Scientist: The target is a bacterial HicA family toxin of a type II toxin-antitoxin system.

Target sequence: MKLLEQAGAVFDREGRGDHIIYKREVGGKLLKAPVLESKKELPPEYSLMVFKQLGITDDEINKLVSP

Starting minibinder: GPEEEEDDEIFAQRFEASFSLLIEDPRIPVRRFVRTTARQLSAMLSRRDFARILRRAFRRMKRRLSGRALRRLRRYYRLFRRAHAAL

In silico complex, binder last:
Amino acid sequence: MKLLEQAGAVFDREGRGDHIIYKREVGGKLLKAPVLESKKELPPEYSLMVFKQLGITDDEINKLVSP
Amino acid sequence: GPEEEEDDEIFAQRFEASFSLLIEDPRIPVRRFVRTTARQLSAMLSRRDFARILRRAFRRMKRRLSGRALRRLRRYYRLFRRAHAAL
């Protein structure tokens, strides 16, 4: 959750099930991705797909996870 | 409703991104990735919705791919169905 917000993703709404929707604007397009609400911390594989769906690049991810 | 249709699209895009990653990056451990992805998505989707949205994503990607990429897409689709069935 915190890494998503640091990358410029913001809460959009609750989804129908056990998930929330995050949104991020990239190049004039609004991208959205679902995230498990009951699991605030995700394994790296899961986080990668959320990042890709929100248009967060590998470089941006590396900068966020490397102090 | 409109939110339900948007949710369907958001999840279809997640499946498509997963297929693209598997096709593009040979370093991804396919069976582990599919199993963990299916588990995560199953926690957010009913069994009916999972199957329906997965099929939609598969069909949309199938129209854009050919040759080796298409063969890999079909393989990954089967793996997702098997992983989902095992849950």

Colleague: Every structure and ranking here is a computed prediction, not a laboratory measurement.

Scientist: What happens with binder isoleucine 10 to glutamine, arginine 32 to asparagine and threonine 37 to leucine?

Colleague: That ranks far lower than the starting design, our reference, and cannot be placed reliably. In helix 1, Ile10 nestles against target Ile21, Lys32, Ala33 and Pro34, a largely nonpolar patch that may suit glutamine poorly. In helix 2, Arg32 pairs with target Glu45, while Thr37 has no stable partner. The effects cannot be separated.

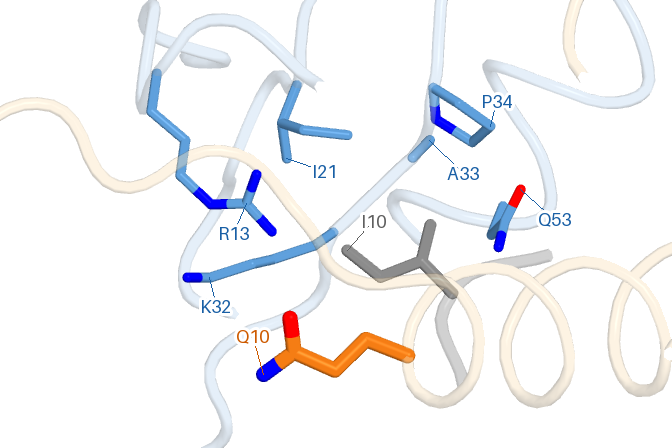
Isoleucine 10 to glutamine overlaid on the earlier pose near target Ile21 and Pro34, with the old side chain gray, the new orange and target residues blue. In every panel, a dashed line is a polar contact in that particular model; the discussion ignores those that don't recur across predictions.

Scientist: And alanine 17 to serine, isoleucine 28 to arginine and phenylalanine 58 to tyrosine?

Colleague: This variant ranks higher and becomes the reference. Position 17 in helix 1 grazes target Met49 either way, the loop's new Arg28 just reaches target Leu48, and position 58 in helix 3 stays off the interface. These contacts don't explain the gain.

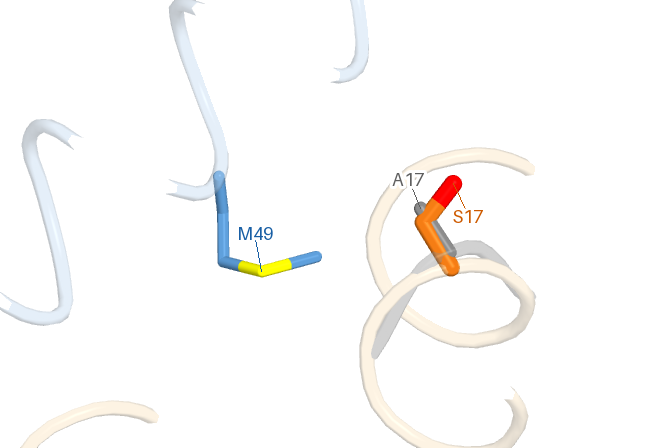
Alanine 17 to serine, beside target Met49.

Scientist: What about isoleucine 10 to glutamine, phenylalanine 11 to isoleucine and methionine 44 to threonine?

Colleague: It ranks much lower, with no dependable binding arrangement. In the reference, Phe11 lies against target His19 and Pro34, and Met44 of helix 2 covers those plus Val35, Leu36 and Tyr46. Together the replacements probably strip away too much hydrophobic surface.

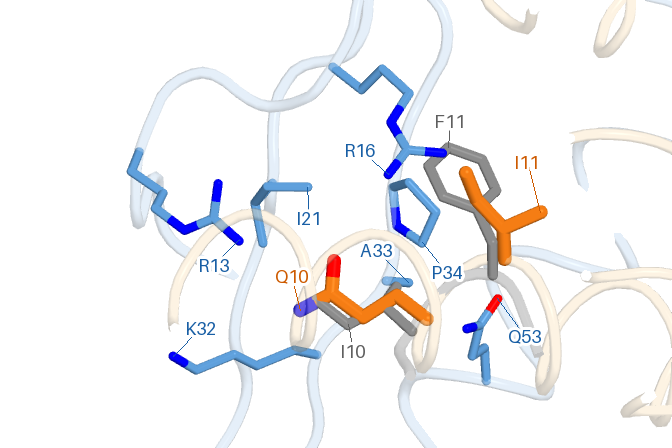
Isoleucine 10 to glutamine and phenylalanine 11 to isoleucine, near target Ile21 and Pro34.

Scientist: How do glutamate 3 to histidine, aspartate 8 to glutamine and glutamine 40 to leucine fare?

Colleague: They rank lower. His3 still touches target Arg13 but loses a backbone hydrogen bond, and Asp8's salt bridge to target Arg16 disappears, as do hydrogen bonds to that arginine from binder Glu4 and Asp7. In helix 2, Leu40 keeps target Tyr46 and adds Pro43, while binder Met44 leaves target Pro34. The polar losses may outweigh the added packing.

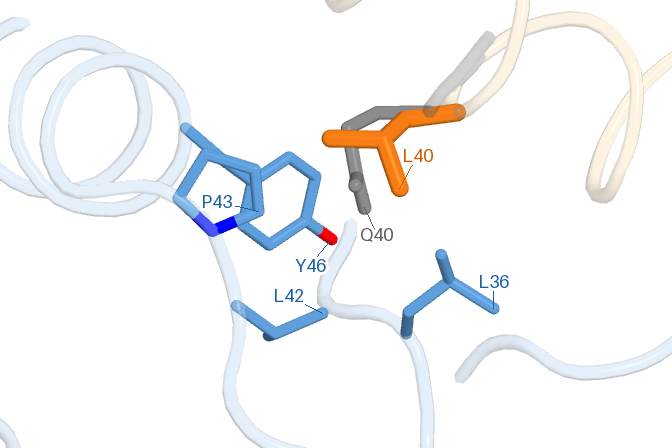
Glutamine 40 to leucine, near target Pro43 and Tyr46.

Scientist: Take glutamate 4 to tryptophan, glutamate 6 to glutamine and aspartate 7 to asparagine.

Colleague: The variant ranks far lower, and its placement is uncertain. In the reference, Glu6 forms salt bridges with target Arg13 and Lys32, Asp7 also pairs with Arg13, and Glu4 and Asp7 hydrogen-bond to target Arg16. Neutralizing this end of helix 1 likely spoils its match to a basic surface.

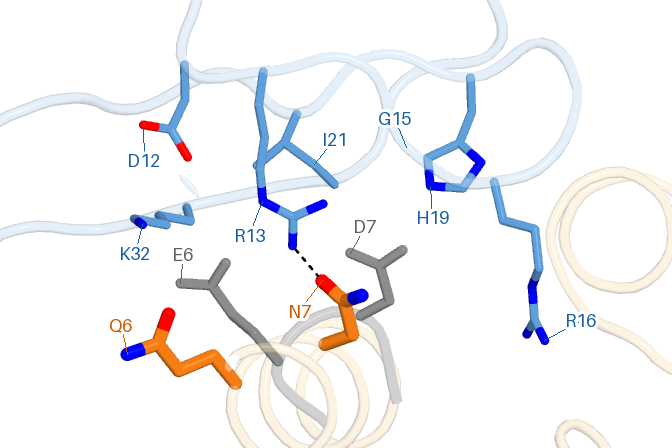
Aspartate 7 to asparagine and glutamate 6 to glutamine, near target Arg13, Arg16 and Lys32.

Scientist: And glutamate 6 to glutamine alone?

Colleague: That ranks lower. The salt bridges to target Arg13 and Lys32 become hydrogen bonds, and binder Glu4 loses its backbone bond to target Arg16. Since glutamine is similar in size, the negative charge appears useful, despite the target's nearby Asp12.

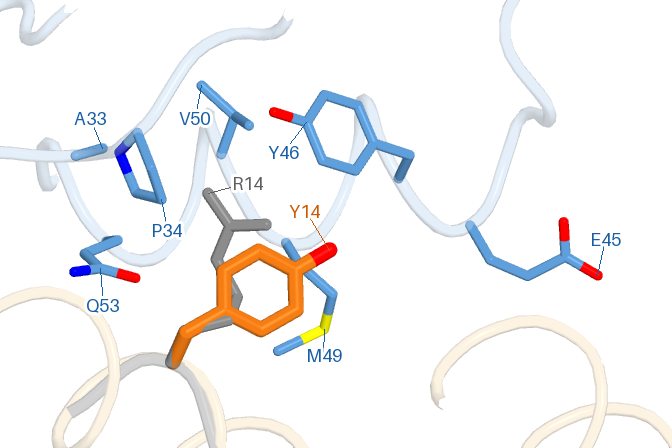
Glutamate 6 to glutamine, with target Asp12, Arg13 and Lys32.

Scientist: What does phenylalanine 33 to isoleucine do?

Colleague: It ranks much lower. The ring on helix 2 rests against target Glu45 and Met49, which isoleucine only brushes. The shorter, branched chain seems to lack the reach, and new contacts from binder Leu21 to target Leu48 and Met49 don't compensate.

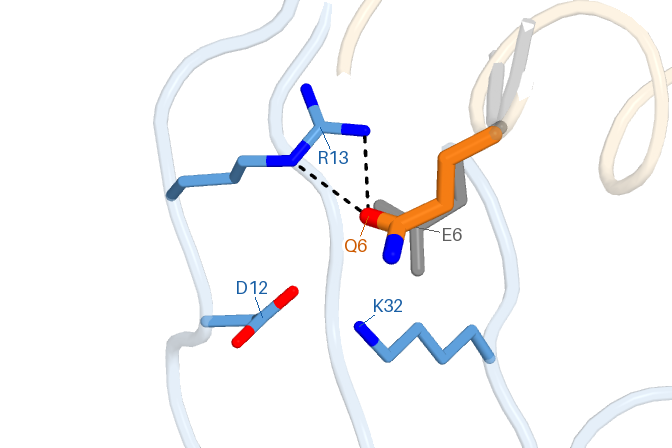
Phenylalanine 33 to isoleucine, beside target Glu45 and Met49.

Scientist: Serine 18 to alanine?

Colleague: Lower than the reference. Either residue, on helix 1, skims target Met49. Elsewhere binder Leu21 gains contact with that methionine, and Glu4 trades its backbone hydrogen bond to target Arg16 for packing. The local contacts offer no clear cause.

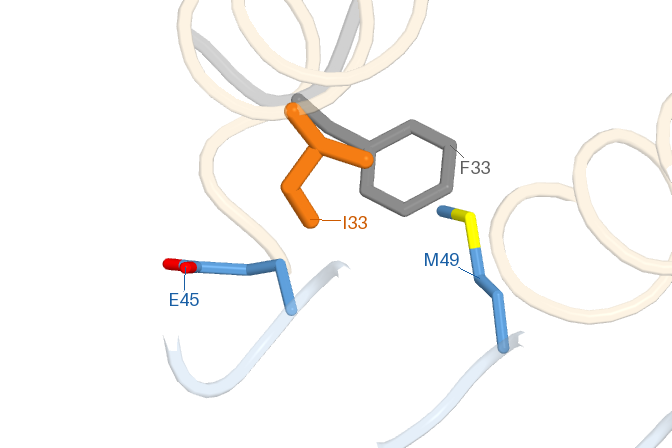
Serine 18 to alanine, beside target Met49.

Scientist: How about arginine 14 to lysine?

Colleague: It ranks far lower, and no convincing complex emerges. From helix 1, Arg14 lies against target Pro34, Met49 and Val50, hydrogen-bonding to Gln53 and the Pro34 backbone. Lysine keeps the charge, so charge alone is apparently not what this site rewards.

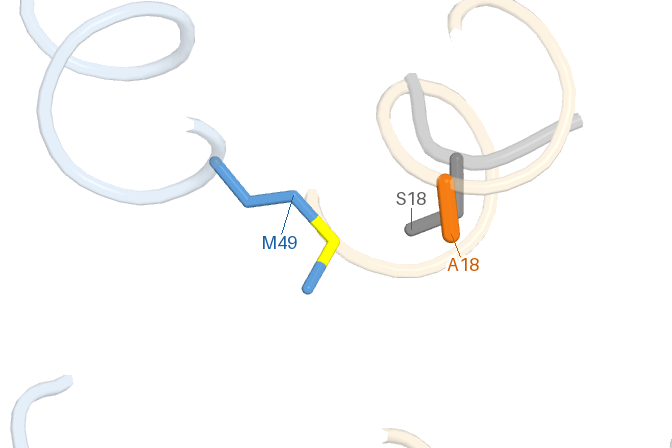
Arginine 14 to lysine, among target Pro34, Met49, Val50 and Gln53.

Scientist: And aspartate 7 to tryptophan, isoleucine 10 to histidine and serine 17 to isoleucine?

Colleague: Much lower, again without a trustworthy placement. The variant removes the acid that pairs with target Arg13 and puts a polar ring where Ile10 meets target Ile21 and Pro34. Either could hurt, though a contribution from position 17, previously just touching target Met49, can't be excluded.

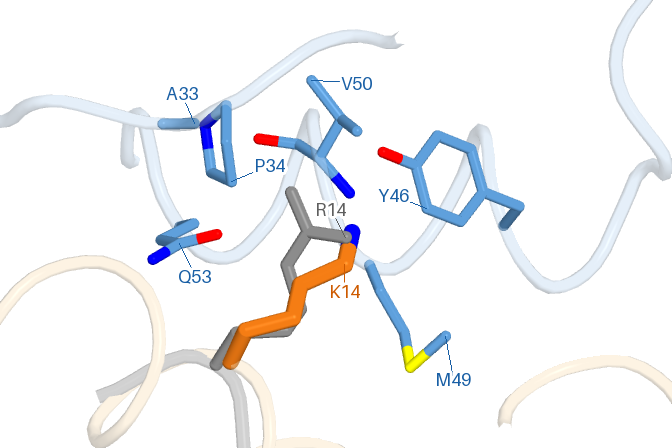
Isoleucine 10 to histidine and aspartate 7 to tryptophan, near target Arg16, Ile21 and Pro34.

Scientist: What of glutamate 4 to aspartate, arginine 14 to tyrosine and methionine 44 to leucine?

Colleague: That ranks far lower. Asp4 adds a salt bridge to target Arg16. Tyr14 fits against target Pro34, Tyr46, Met49 and Gln53, but without arginine's hydrogen bonds. Leu44 retains only target His19 and Leu36, and binder Ala43 loses Leu36. Thinner packing from helix 2 may contribute, but no replacement is isolated.

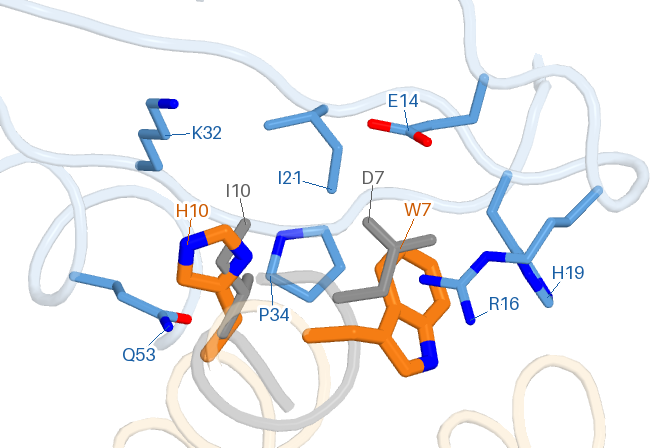
Arginine 14 to tyrosine, among target Pro34, Tyr46, Met49 and Gln53.

Scientist: And glutamate 4 to glutamine, arginine 14 to tyrosine and glutamine 40 to methionine?

Colleague: This ranks higher, and all three enter the reference. Gln4 touches and hydrogen-bonds to target Arg16. Tyr14 meets target Pro34, Tyr46 and Met49, with a backbone hydrogen bond to Gln53. Where Gln40 reaches only target Tyr46, Met40 adds Leu36 and Pro43. That broader hydrophobic cover may offset losing binder Asp8's bridge to target Arg16 and Met44's contact with target Val35.

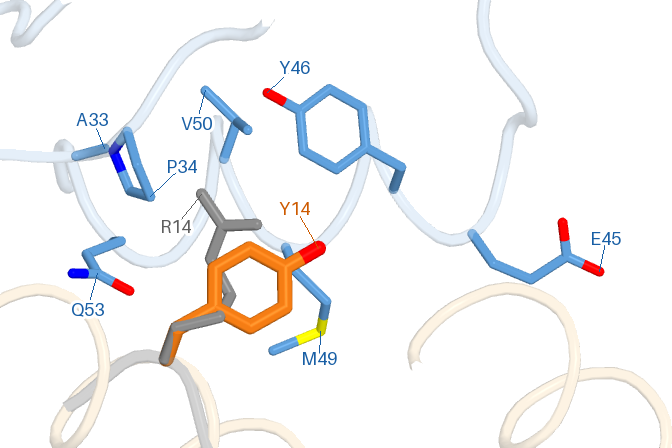
Arginine 14 to tyrosine, with target Pro34, Tyr46, Met49 and Gln53.

Scientist: Methionine 40 to glutamate?

Colleague: It ranks far lower. Glu40 keeps target Pro43 and Tyr46 but loses Leu36, and binder Thr36 parts from target Glu45. A charge probably sits badly on this nonpolar patch.

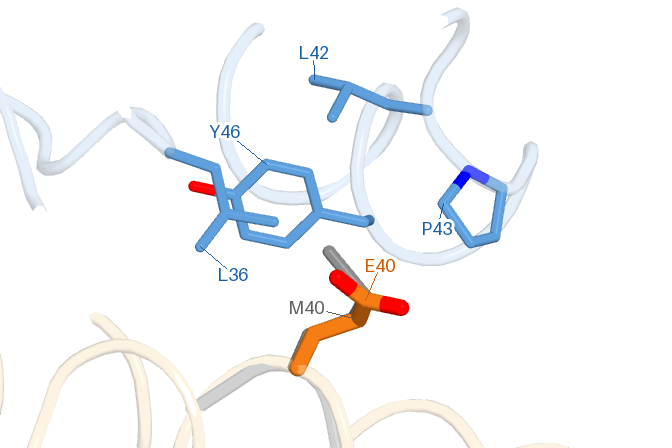
Methionine 40 to glutamate, near target Leu36, Pro43 and Tyr46.

Scientist: What follows from leucine 21 to proline?

Colleague: A much lower rank. Leu21 lightly touches target Leu48, Met49 and Lys52, and proline keeps only the last. Although binder Tyr14 gains contacts, proline lacks the backbone amide hydrogen a helix needs and may distort helix 1.

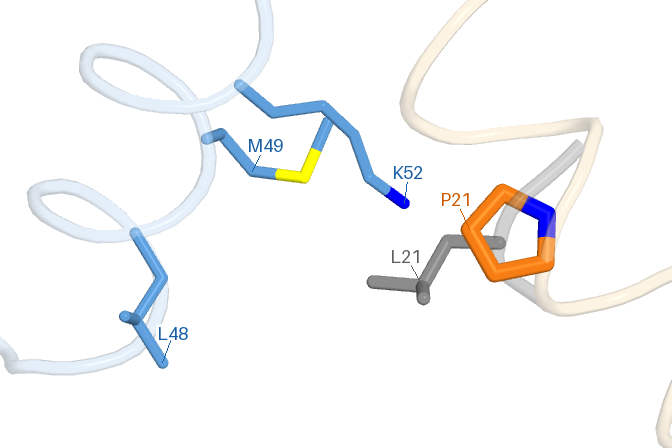
Leucine 21 to proline, near target Leu48, Met49 and Lys52.

Scientist: And arginine 39 to proline?

Colleague: The variant ranks lower. A glancing contact with target Pro43 vanishes, while binder Thr37 now meets target Glu45 and Tyr46. That suggests proline shifts helix 2 unfavorably.

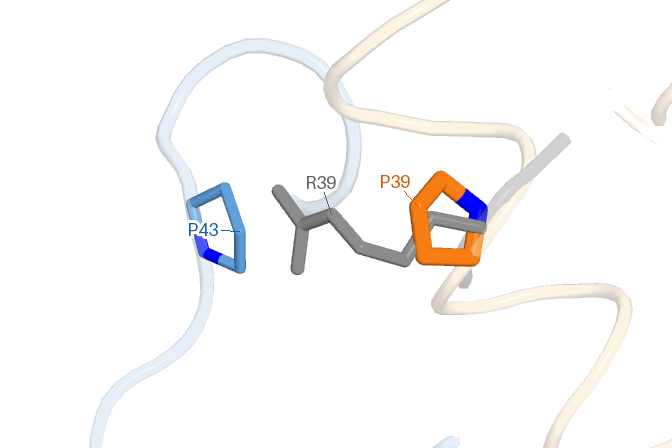
Arginine 39 to proline, beside target Pro43.

Scientist: How about glutamate 3 to valine, arginine 39 to tyrosine and methionine 40 to phenylalanine?

Colleague: Together they rank far lower. Val3 loosens the contact with target Arg13, and Tyr39 grazes target Lys39 instead of Pro43. Phe40 keeps target Leu36 and Pro43 but exchanges Tyr46 for Lys39. A rigid ring may fit less well than flexible methionine, though the other replacements could matter too.

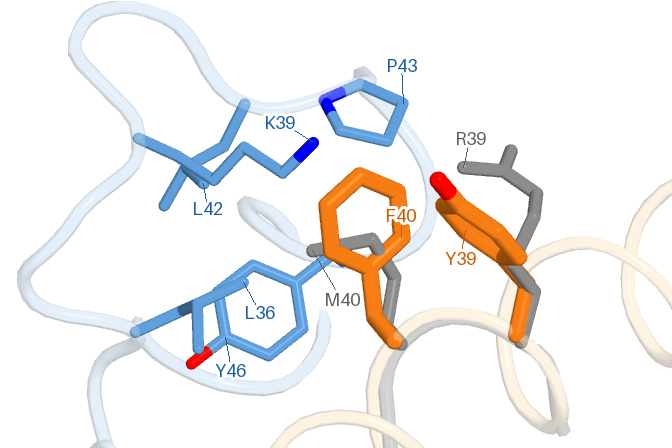
Methionine 40 to phenylalanine and arginine 39 to tyrosine, near target Leu36, Lys39, Pro43 and Tyr46.

Scientist: Tyrosine 14 to serine?

Colleague: That ranks far higher and becomes the reference. Serine gives up target Pro34 and Tyr46, keeps Met49 and hydrogen-bonds to Gln53. Binder Glu3 and Asp7 gain salt bridges to target Arg13 and Arg16 respectively, and Gln13 meets target Gln53, though Phe33 loses target Met49. A small polar residue may let helix 1 settle better.

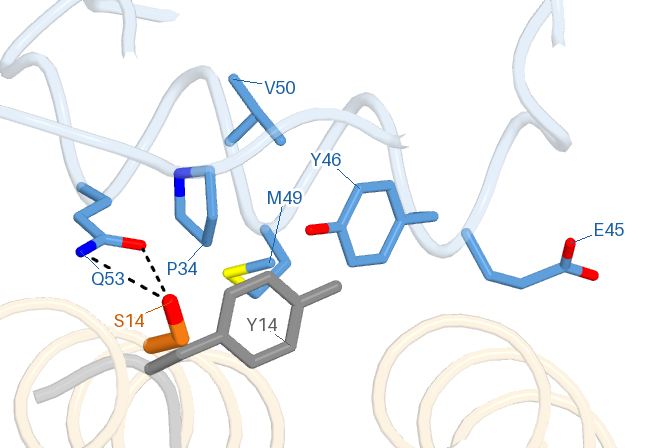
Tyrosine 14 to serine, among target Pro34, Tyr46, Met49 and Gln53.

Scientist: Which design is best overall?

Colleague: That one, carrying Gln4, Ser14, Ser17, Arg28, Met40 and Tyr58. It ranks far higher than the start, with a confidently predicted interface.

Final sequence: GPEQEEDDEIFAQSFESSFSLLIEDPRRPVRRFVRTTARMLSAMLSRRDFARILRRAYRRMKRRLSGRALRRLRRYYRLFRRAHAAL

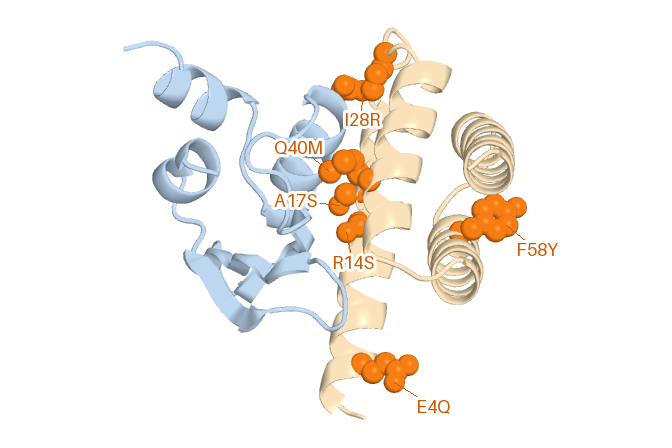
The final complex, with the target pale blue, the binder pale orange and side chains differing from the start as orange spheres.

Scientist: So what does this target want from a binder?

Colleague: The predictions favor acids early in helix 1, at positions 3, 6 and 7, facing target Arg13, Arg16 and Lys32, though only Glu6 is tested alone. They favor hydrophobic Ile10, Phe11 and Met44 around target Pro34, on the evidence of combined replacements, and Met40 across target Leu36, Pro43 and Tyr46. Beside target Glu45, phenylalanine suits position 33 better than isoleucine, and small, polar serine does best at 14, by target Gln53. They disfavor neutralizing the acidic stretch, polar residues at 10, lysine at 14, glutamate at 40, and proline within either contacting helix.